Researcher: The binder covers a patch of helices and loops where hydrophobic side chains lie among charged ones. The target is an HD domain-containing protein from Actinomycetes, and the binder is an antibody Fv, numbered sequentially along each chain.

Target: MAEIERARDLTRLVLAESIPRRWAHSQGVGRKAESVAHLLDDEASALVCAAWLHDVGYAPDLVVTGMHQLDGARYLRDVAGLDDLICRLVAHHSCAFIEGRNRGLADELASEFPPVGGLASHAITYADMTTTPDGDPVEVEQRLAEILSRYGDGHLVAESIREASPLIIDSVQVINTALAER

Starting binder: VH: EVQLVESGGGLVQPGGSLRLSCAASGFRLILFQINWVRQAPGKGLEWVGEIRSWFLLGTTHYAESVKGRFTISRDDSKNSLYLQMNSLKTEDTAVYYCARRQFYPIMDSDGELVPPPWGQGTTVTVSS VL: DIVMTQTPLSLSVTPGQPASISCKSSQSLLRSTGKNYLNWVLQKPGQSPQRLIYEASNRDSGVPDRFSGSGSGTDFTLKISRVEAEDVGVYYCMQTKKHITFGQGTKLEIK

Computed backbone of the complex, before any changes:
């Protein structure tokens, strides 16, 4: 509870004035993660914190490599002193390993932040990829199409997202299946 | 660009007090750990103390040589850091620097390494 | 506190000759990534300290390739393959694992 509040306050501090659209997106992702947190036990709080914090690496004060997953996770680990699971979820959100490989940062990412397995990993990807840039709910296919429409063919982000799309869709399906209980 | 500028140094008698300032520009001080470091004439660099980021509640730590006499504080509205020095001794005579703690390599948008920001220093002389 | 011990504390070197500075830490500075929390800093006369080497072995931008760092864990070395007049100053090892601490410094002079 207090940890989630502090995560939201940090996200607002680094994004709200500098990149208001990312702040709006982060609020939507945080709310989406809260809506599925009941699927998790001991990892629920870490999931919600990571969802709020997942894009802090875009903040101008925090940019280092230009890979926001890595830049954010490093700040959270070293400067903010957050729990390991939160930092690893941020580092690996939405199939970051594919973008990391394409940027030549895969070794740093994997060695510094061991991948998170299981439902928490799927849940952060679900929250991120079913939320628009403005923080509204959206279907994953529409979200992916929107991301790809912003970049030209051959752009590193577009190629990374094309390769990651089946894995992202799988993560969303895993969470949708878990939510289906009637 | 990222800069730190120290000020407030001067001549003071033993037992006196002095407050140093460190003004930051190009980054938000509240988001980072900042150190005070000093160098006595003809001597090496000595860590004085630190203040942690807002997320770590701005907690402070001090070298044993200054603990109980020096206090680090931060004014976020002015993007400034202060070192309050009380009960000064002649051995506190030094150039005082503020420096942003760098935990990992930082590169700018051109891929060039950004060195950890240090100020130019401000001189404190404690003498009768 | 992590204590940093430098040897030697003073070097007098003929131009063109090599120099070597040792630094030992009271605790391991090794990260899980295989990199170390160890920097080398040069303070030239009348100037603020400036970083030369980060993570024990990586040169900062603009640092000549005659400077090299090596070592891991508790034992580190800075080498200058051919000392030049511009290299005079005081060299410090500095750890960043905990609150920053410095070695005593090594003053490099030209014979």

Modeller: All the structures and binding effects we discuss are computed, and none is measured.

Researcher: What does VH F27Y+R28V+L31M+L56M do?

Modeller: VH F27 grazes target D61, while VH R28 forms a salt bridge with it and hydrogen-bonds to the target L13 backbone. VH L31 rests against target L13, V14 and D61, and VH L56 against target A80. Predicted binding is much weaker, and no reliable pose emerges. Losing the salt bridge may contribute, but the mutations cannot be judged separately.

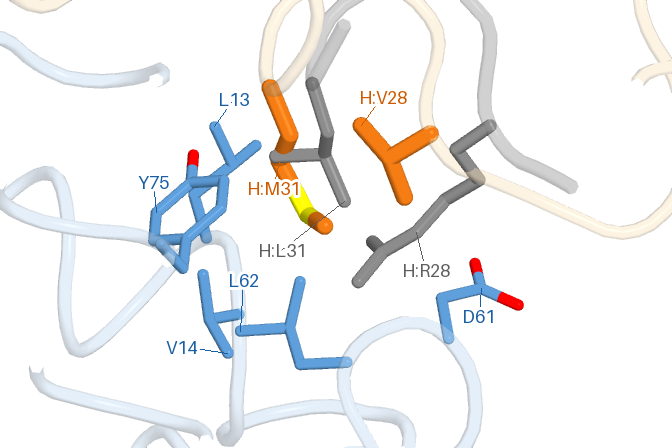
VH L31M and R28V with target L13, V14, D61 and Y75, showing old side chains in gray, new ones in orange and target residues in blue. These views use one predicted model apiece and draw its polar contacts as dashes; the text goes by what most predictions agree on, which may be fewer bonds.

Researcher: And VH P105G alone?

Modeller: This CDR-H3 proline only brushes target V64. The mutant is inferior by the score, and its placement is uncertain. Proline restricts the backbone and glycine frees it, so the loop may lose a useful shape.

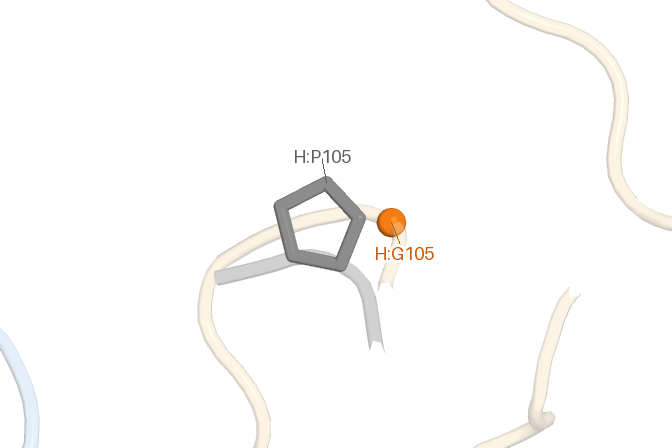
VH P105G, with the old binder overlaid on the new pose and no target residue near enough to draw.

Researcher: How about VH L31V+S53N+W54Y with VL T33A?

Modeller: Beyond the VH L31 contacts, VH S53 hydrogen-bonds to the target V79 backbone, VH W54 covers target D9, L10 and L13, and VL T33 meets target E112. The combination is computed to be highly unfavorable. No pose can be trusted, though smaller side chains at VH 31 and 54 plausibly cover the hydrophobic surface less well.

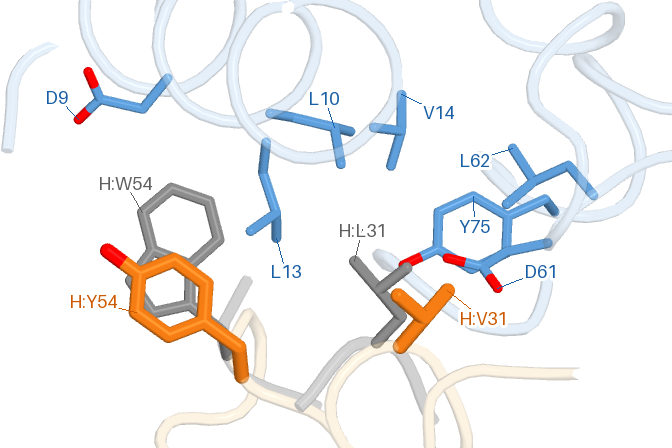
VH L31V and W54Y with target D9, L10, L13, V14 and Y75.

Researcher: What about just VH L31I?

Modeller: The leucine lies against target L13, V14 and D61, with its backbone hydrogen-bonded to target Y75. Predicted binding is far weaker, with no dependable pose. Isoleucine is similarly hydrophobic but branches closer to the backbone, which suggests that shape matters here.

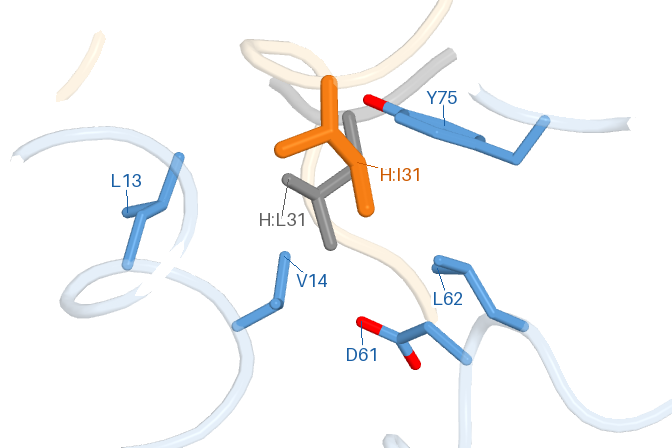
VH L31I with target L13, V14, D61, L62 and Y75.

Researcher: What happens with VH I30D?

Modeller: The isoleucine makes only glancing contact with target L13. This mutant is far inferior by the score and cannot be placed confidently. A carboxylate may be costly beside a leucine, where it could lose water without gaining a partner.

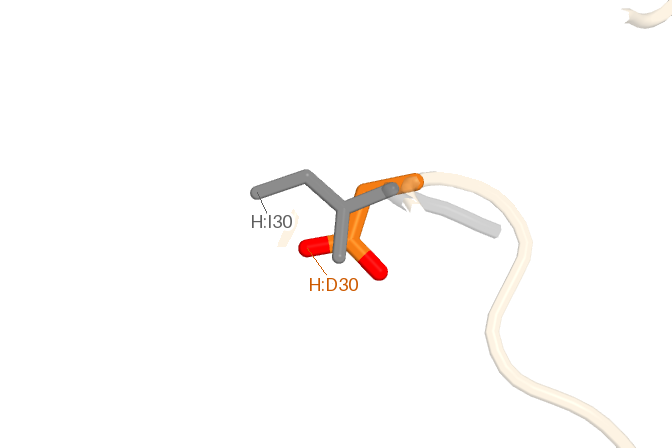
VH I30D, with the old binder superimposed on the new pose and no target residue within drawing range.

Researcher: And VH F103L?

Modeller: The ring leans on target D78 and V79. The mutation is computed to be strongly unfavorable, leaving the pose unresolved. Leucine may be a poor substitute for the ring's broad, flat surface.

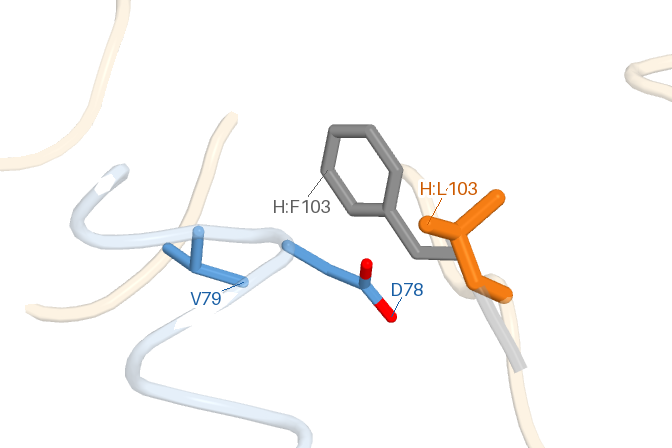
VH F103L with target D78 and V79.

Researcher: How does VL T33N fare?

Modeller: This CDR-L1 threonine sits against target E112. Predicted binding is stronger, so the mutant replaces the starting design as the current lead. Asparagine sits against the same glutamate, and the contacts do not explain the gain.

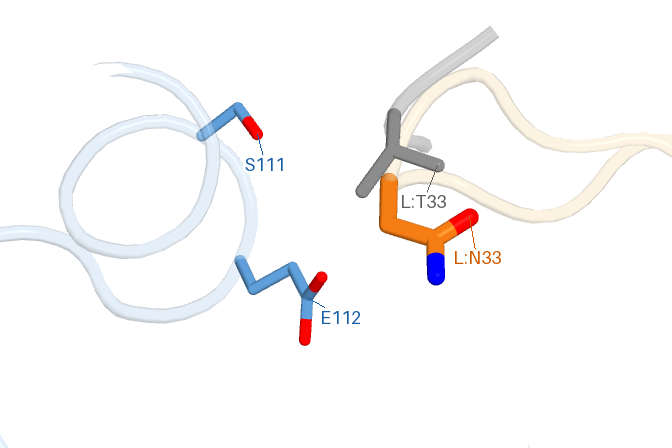
VL T33N with target S111 and E112.

Researcher: On that background, what does VH L57E+R101N+Y104H+M107R do?

Modeller: VH L57 skims target R6, and VH R101 has no lasting target contact. VH Y104 lies against target V64 and R74, while VH M107 just reaches that valine. The mutant is far superior by the score and becomes the current lead.

VH R107 now lies along target V63 and V64 and hydrogen-bonds to the latter's backbone. VH H104 keeps target R74, while VH E57 and N101 contact little or nothing. Elsewhere, VH R28 gains packing and a hydrogen bond with target V14. Some packing goes: VH L31 with target D61, VH F103 with target V79, and VH I106 with target V64. The new arginine's long stem and hydrogen-bonding tip may suit this target loop, but its contribution is not isolated.

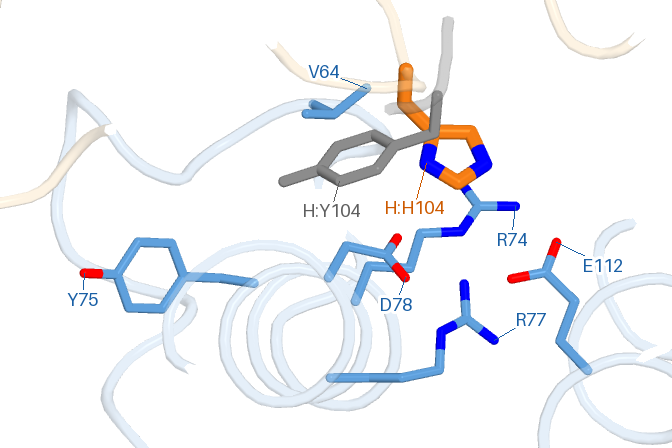
VH Y104H with target V64, R74, Y75, R77 and D78.

Researcher: What about VH F27V+R28K+F103G with VL K35Q?

Modeller: VH R28 links target D61 to the backbones of target L13 and V14. VH F27 and F103 graze target D61 and D78 respectively, and VL K35 rests on target E112. Predicted binding is much weaker than for the current lead. VH K28 merely touches target D61, VH G103 loses contact, and VL Q35 keeps only faint ones. The VH S53 hydrogen bond also goes, although VL R31 gains a salt bridge to target D78 while nearing the like-charged target R77. Lysine probably cannot reproduce arginine's hydrogen-bond network, which is one possible cause among several.

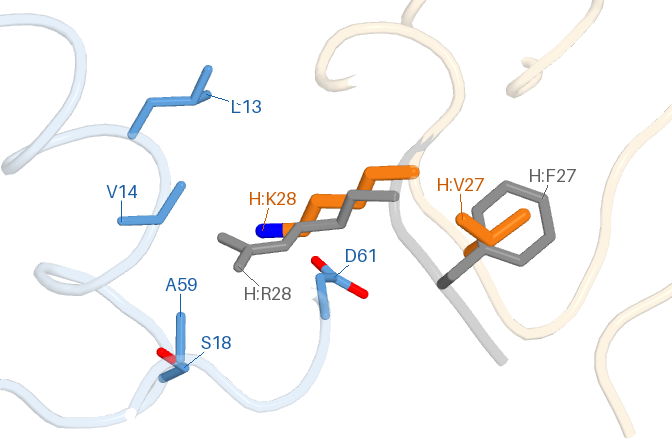
VH R28K and F27V with target L13, V14, S18, A59 and D61.

Researcher: And VH G26I+E57D+F103H+P105M?

Modeller: The old residues lightly touch target D61, R6, D78 and V64, in that order. The set is computed to be very unfavorable. VH H103 settles against target D78, and VL Y37 hydrogen-bonds to it, but VH R28 loses its hold on target V14. That loss, or altered loop shapes from replacing glycine and proline, may outweigh the additions.

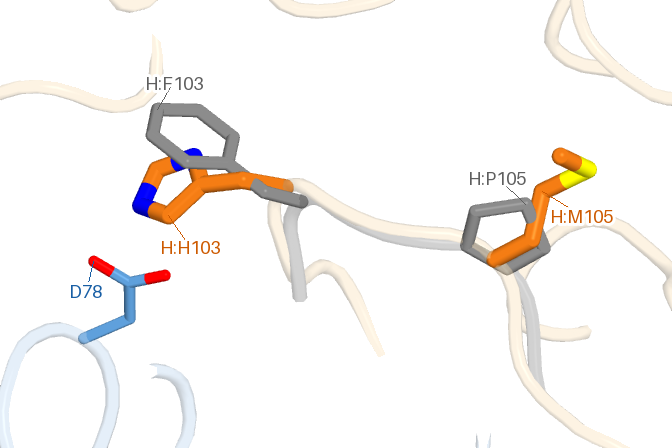
VH F103H and P105M with target D78.

Researcher: What comes of VH F27H+F55L+P105M+R107Y?

Modeller: VH F55 nestles among target R6, L10, A80 and L82, and VH R107 holds target V63 and V64. VH F27 and P105 make marginal contacts. The mutant is far inferior by the score, without a credible pose. Reduced hydrophobic coverage and loss of the arginine's hydrogen bond are both possible reasons.

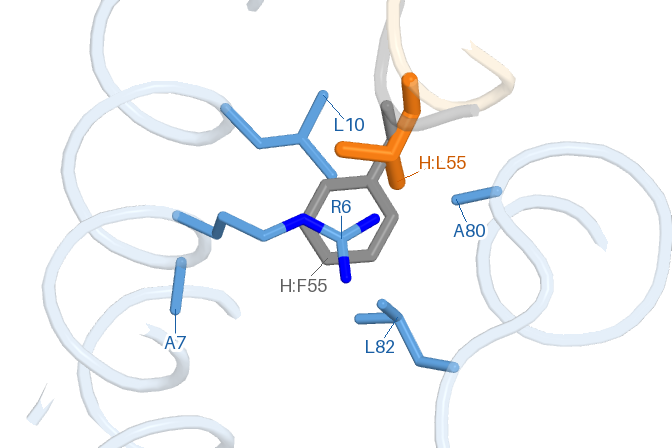
VH F55L with target R6, A7, L10, A80 and L82.

Researcher: How about VH L31Y+F32W+F55T with VL K35L?

Modeller: VH L31 contacts target L13, V14 and Y75, and VH F32 contacts target D61 and Y75. VH F55 occupies the patch around target L10, and VL K35 meets target E112. Predicted binding is far weaker, and the arrangement is uncertain. Larger rings may crowd CDR-H1, while threonine may underfill the phenylalanine's site.

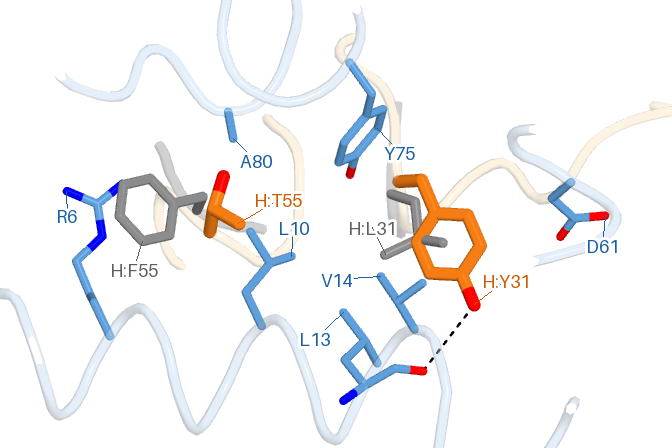
VH L31Y and F55T with target R6, L10, L13, V14, Y75 and A80.

Researcher: What does VH R28I+W54Y+R100K+F103Y do?

Modeller: VH R28 carries its polar network, and VH W54 spans target D9, L10 and L13. VH R100 and F103 brush target D61 and D78 respectively. This is computed to be strongly unfavorable. VH Y54 hydrogen-bonds to target D9, and VH Y103 to target R77 and D78, while VH K100 has no steady contact. However, VH I28 lacks the salt bridge and VH Y54 leaves both target leucines. The new hydrogen bonds, which compete with water, may not repay those losses.

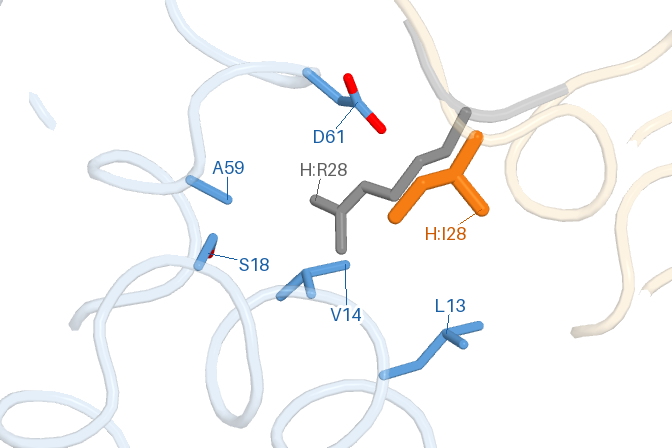
VH R28I with target L13, V14, S18, A59 and D61.

Researcher: And VH E57D+H104F+P105I+R107G?

Modeller: VH H104 rests on target R74 and VH R107 on target V63 and V64, while VH E57 and P105 skim target R6 and V64 respectively. The mutant is far inferior by the score. VH D57 gains a salt bridge with target R6, but VH F104 leaves target R74 and VH G107 scarcely reaches the valines. The looser CDR-H3 contact probably outweighs the new charge pair.

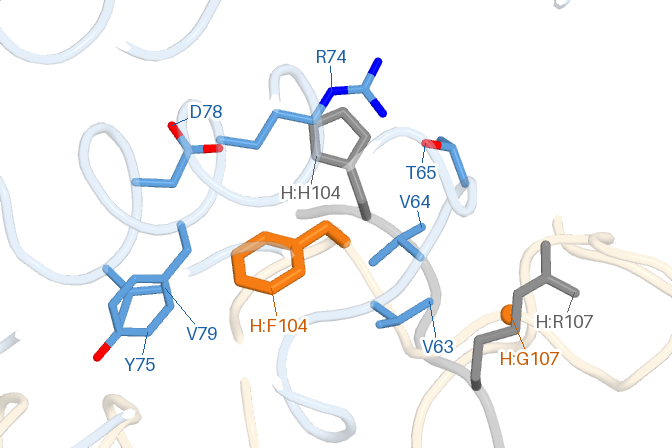
VH H104F and R107G with target V63, V64, T65 and R74.

Researcher: What about VH R28N+F32H+W54V+Q102Y?

Modeller: VH R28 and F32 both engage target D61, VH W54 covers the helix around target L10, and VH Q102 has no persistent contact. Predicted binding is much weaker, with no convincing pose. Shrinking several contacting side chains together may remove both polar reach and hydrophobic coverage.

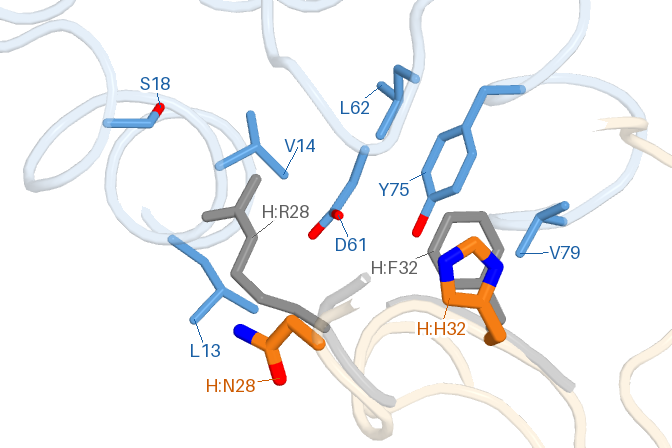
VH R28N and F32H with target L13, V14, D61, Y75 and V79.

Researcher: Which design is best overall?

Modeller: It is the current lead, carrying VL T33N and VH L57E+R101N+Y104H+M107R. It is far superior to the start by the score, and its interface is confidently predicted.

Final binder: VH: EVQLVESGGGLVQPGGSLRLSCAASGFRLILFQINWVRQAPGKGLEWVGEIRSWFLEGTTHYAESVKGRFTISRDDSKNSLYLQMNSLKTEDTAVYYCARNQFHPIRDSDGELVPPPWGQGTTVTVSS VL: DIVMTQTPLSLSVTPGQPASISCKSSQSLLRSNGKNYLNWVLQKPGQSPQRLIYEASNRDSGVPDRFSGSGSGTDFTLKISRVEAEDVGVYYCMQTKKHITFGQGTKLEIK

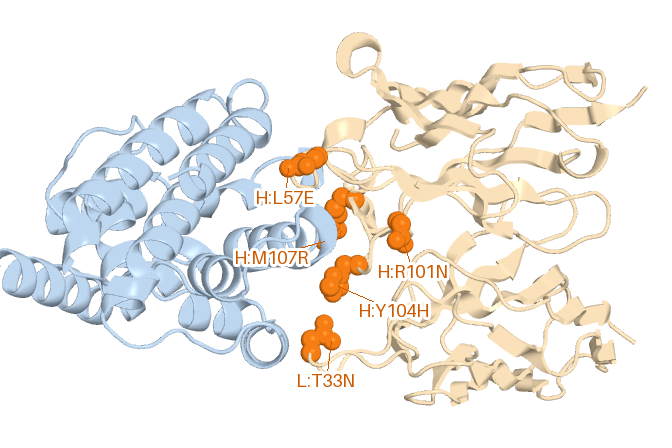
The whole final complex, with the target pale blue, the binder pale orange and side chains that differ from the start as orange spheres.

Researcher: What does this target want from a binder?

Modeller: The predictions favor arginine at VH 28, joining target D61 to the backbones of target L13 and V14, with hydrophobic VH I30, L31 and F32 alongside. They favor large aromatics at VH 54 and 55 over the surface around target L10, and a small hydrogen-bond donor at VH 53. In CDR-H3, the preferred set keeps VH F103 and P105, with VH H104 against target R74 and VH R107 along target V63 and V64. Asparagine is preferred to threonine at VL 33, and VL K35 rests on target E112.

Single mutations argue against isoleucine at VH 31, aspartate at VH 30, leucine at VH 103 and glycine at VH 105. The case against replacing VH R28, W54, F55 or R107 rests on combined mutations, so it is less certain. Still, the predictions favor keeping those contacts over trading them for hydrogen bonds or salt bridges elsewhere.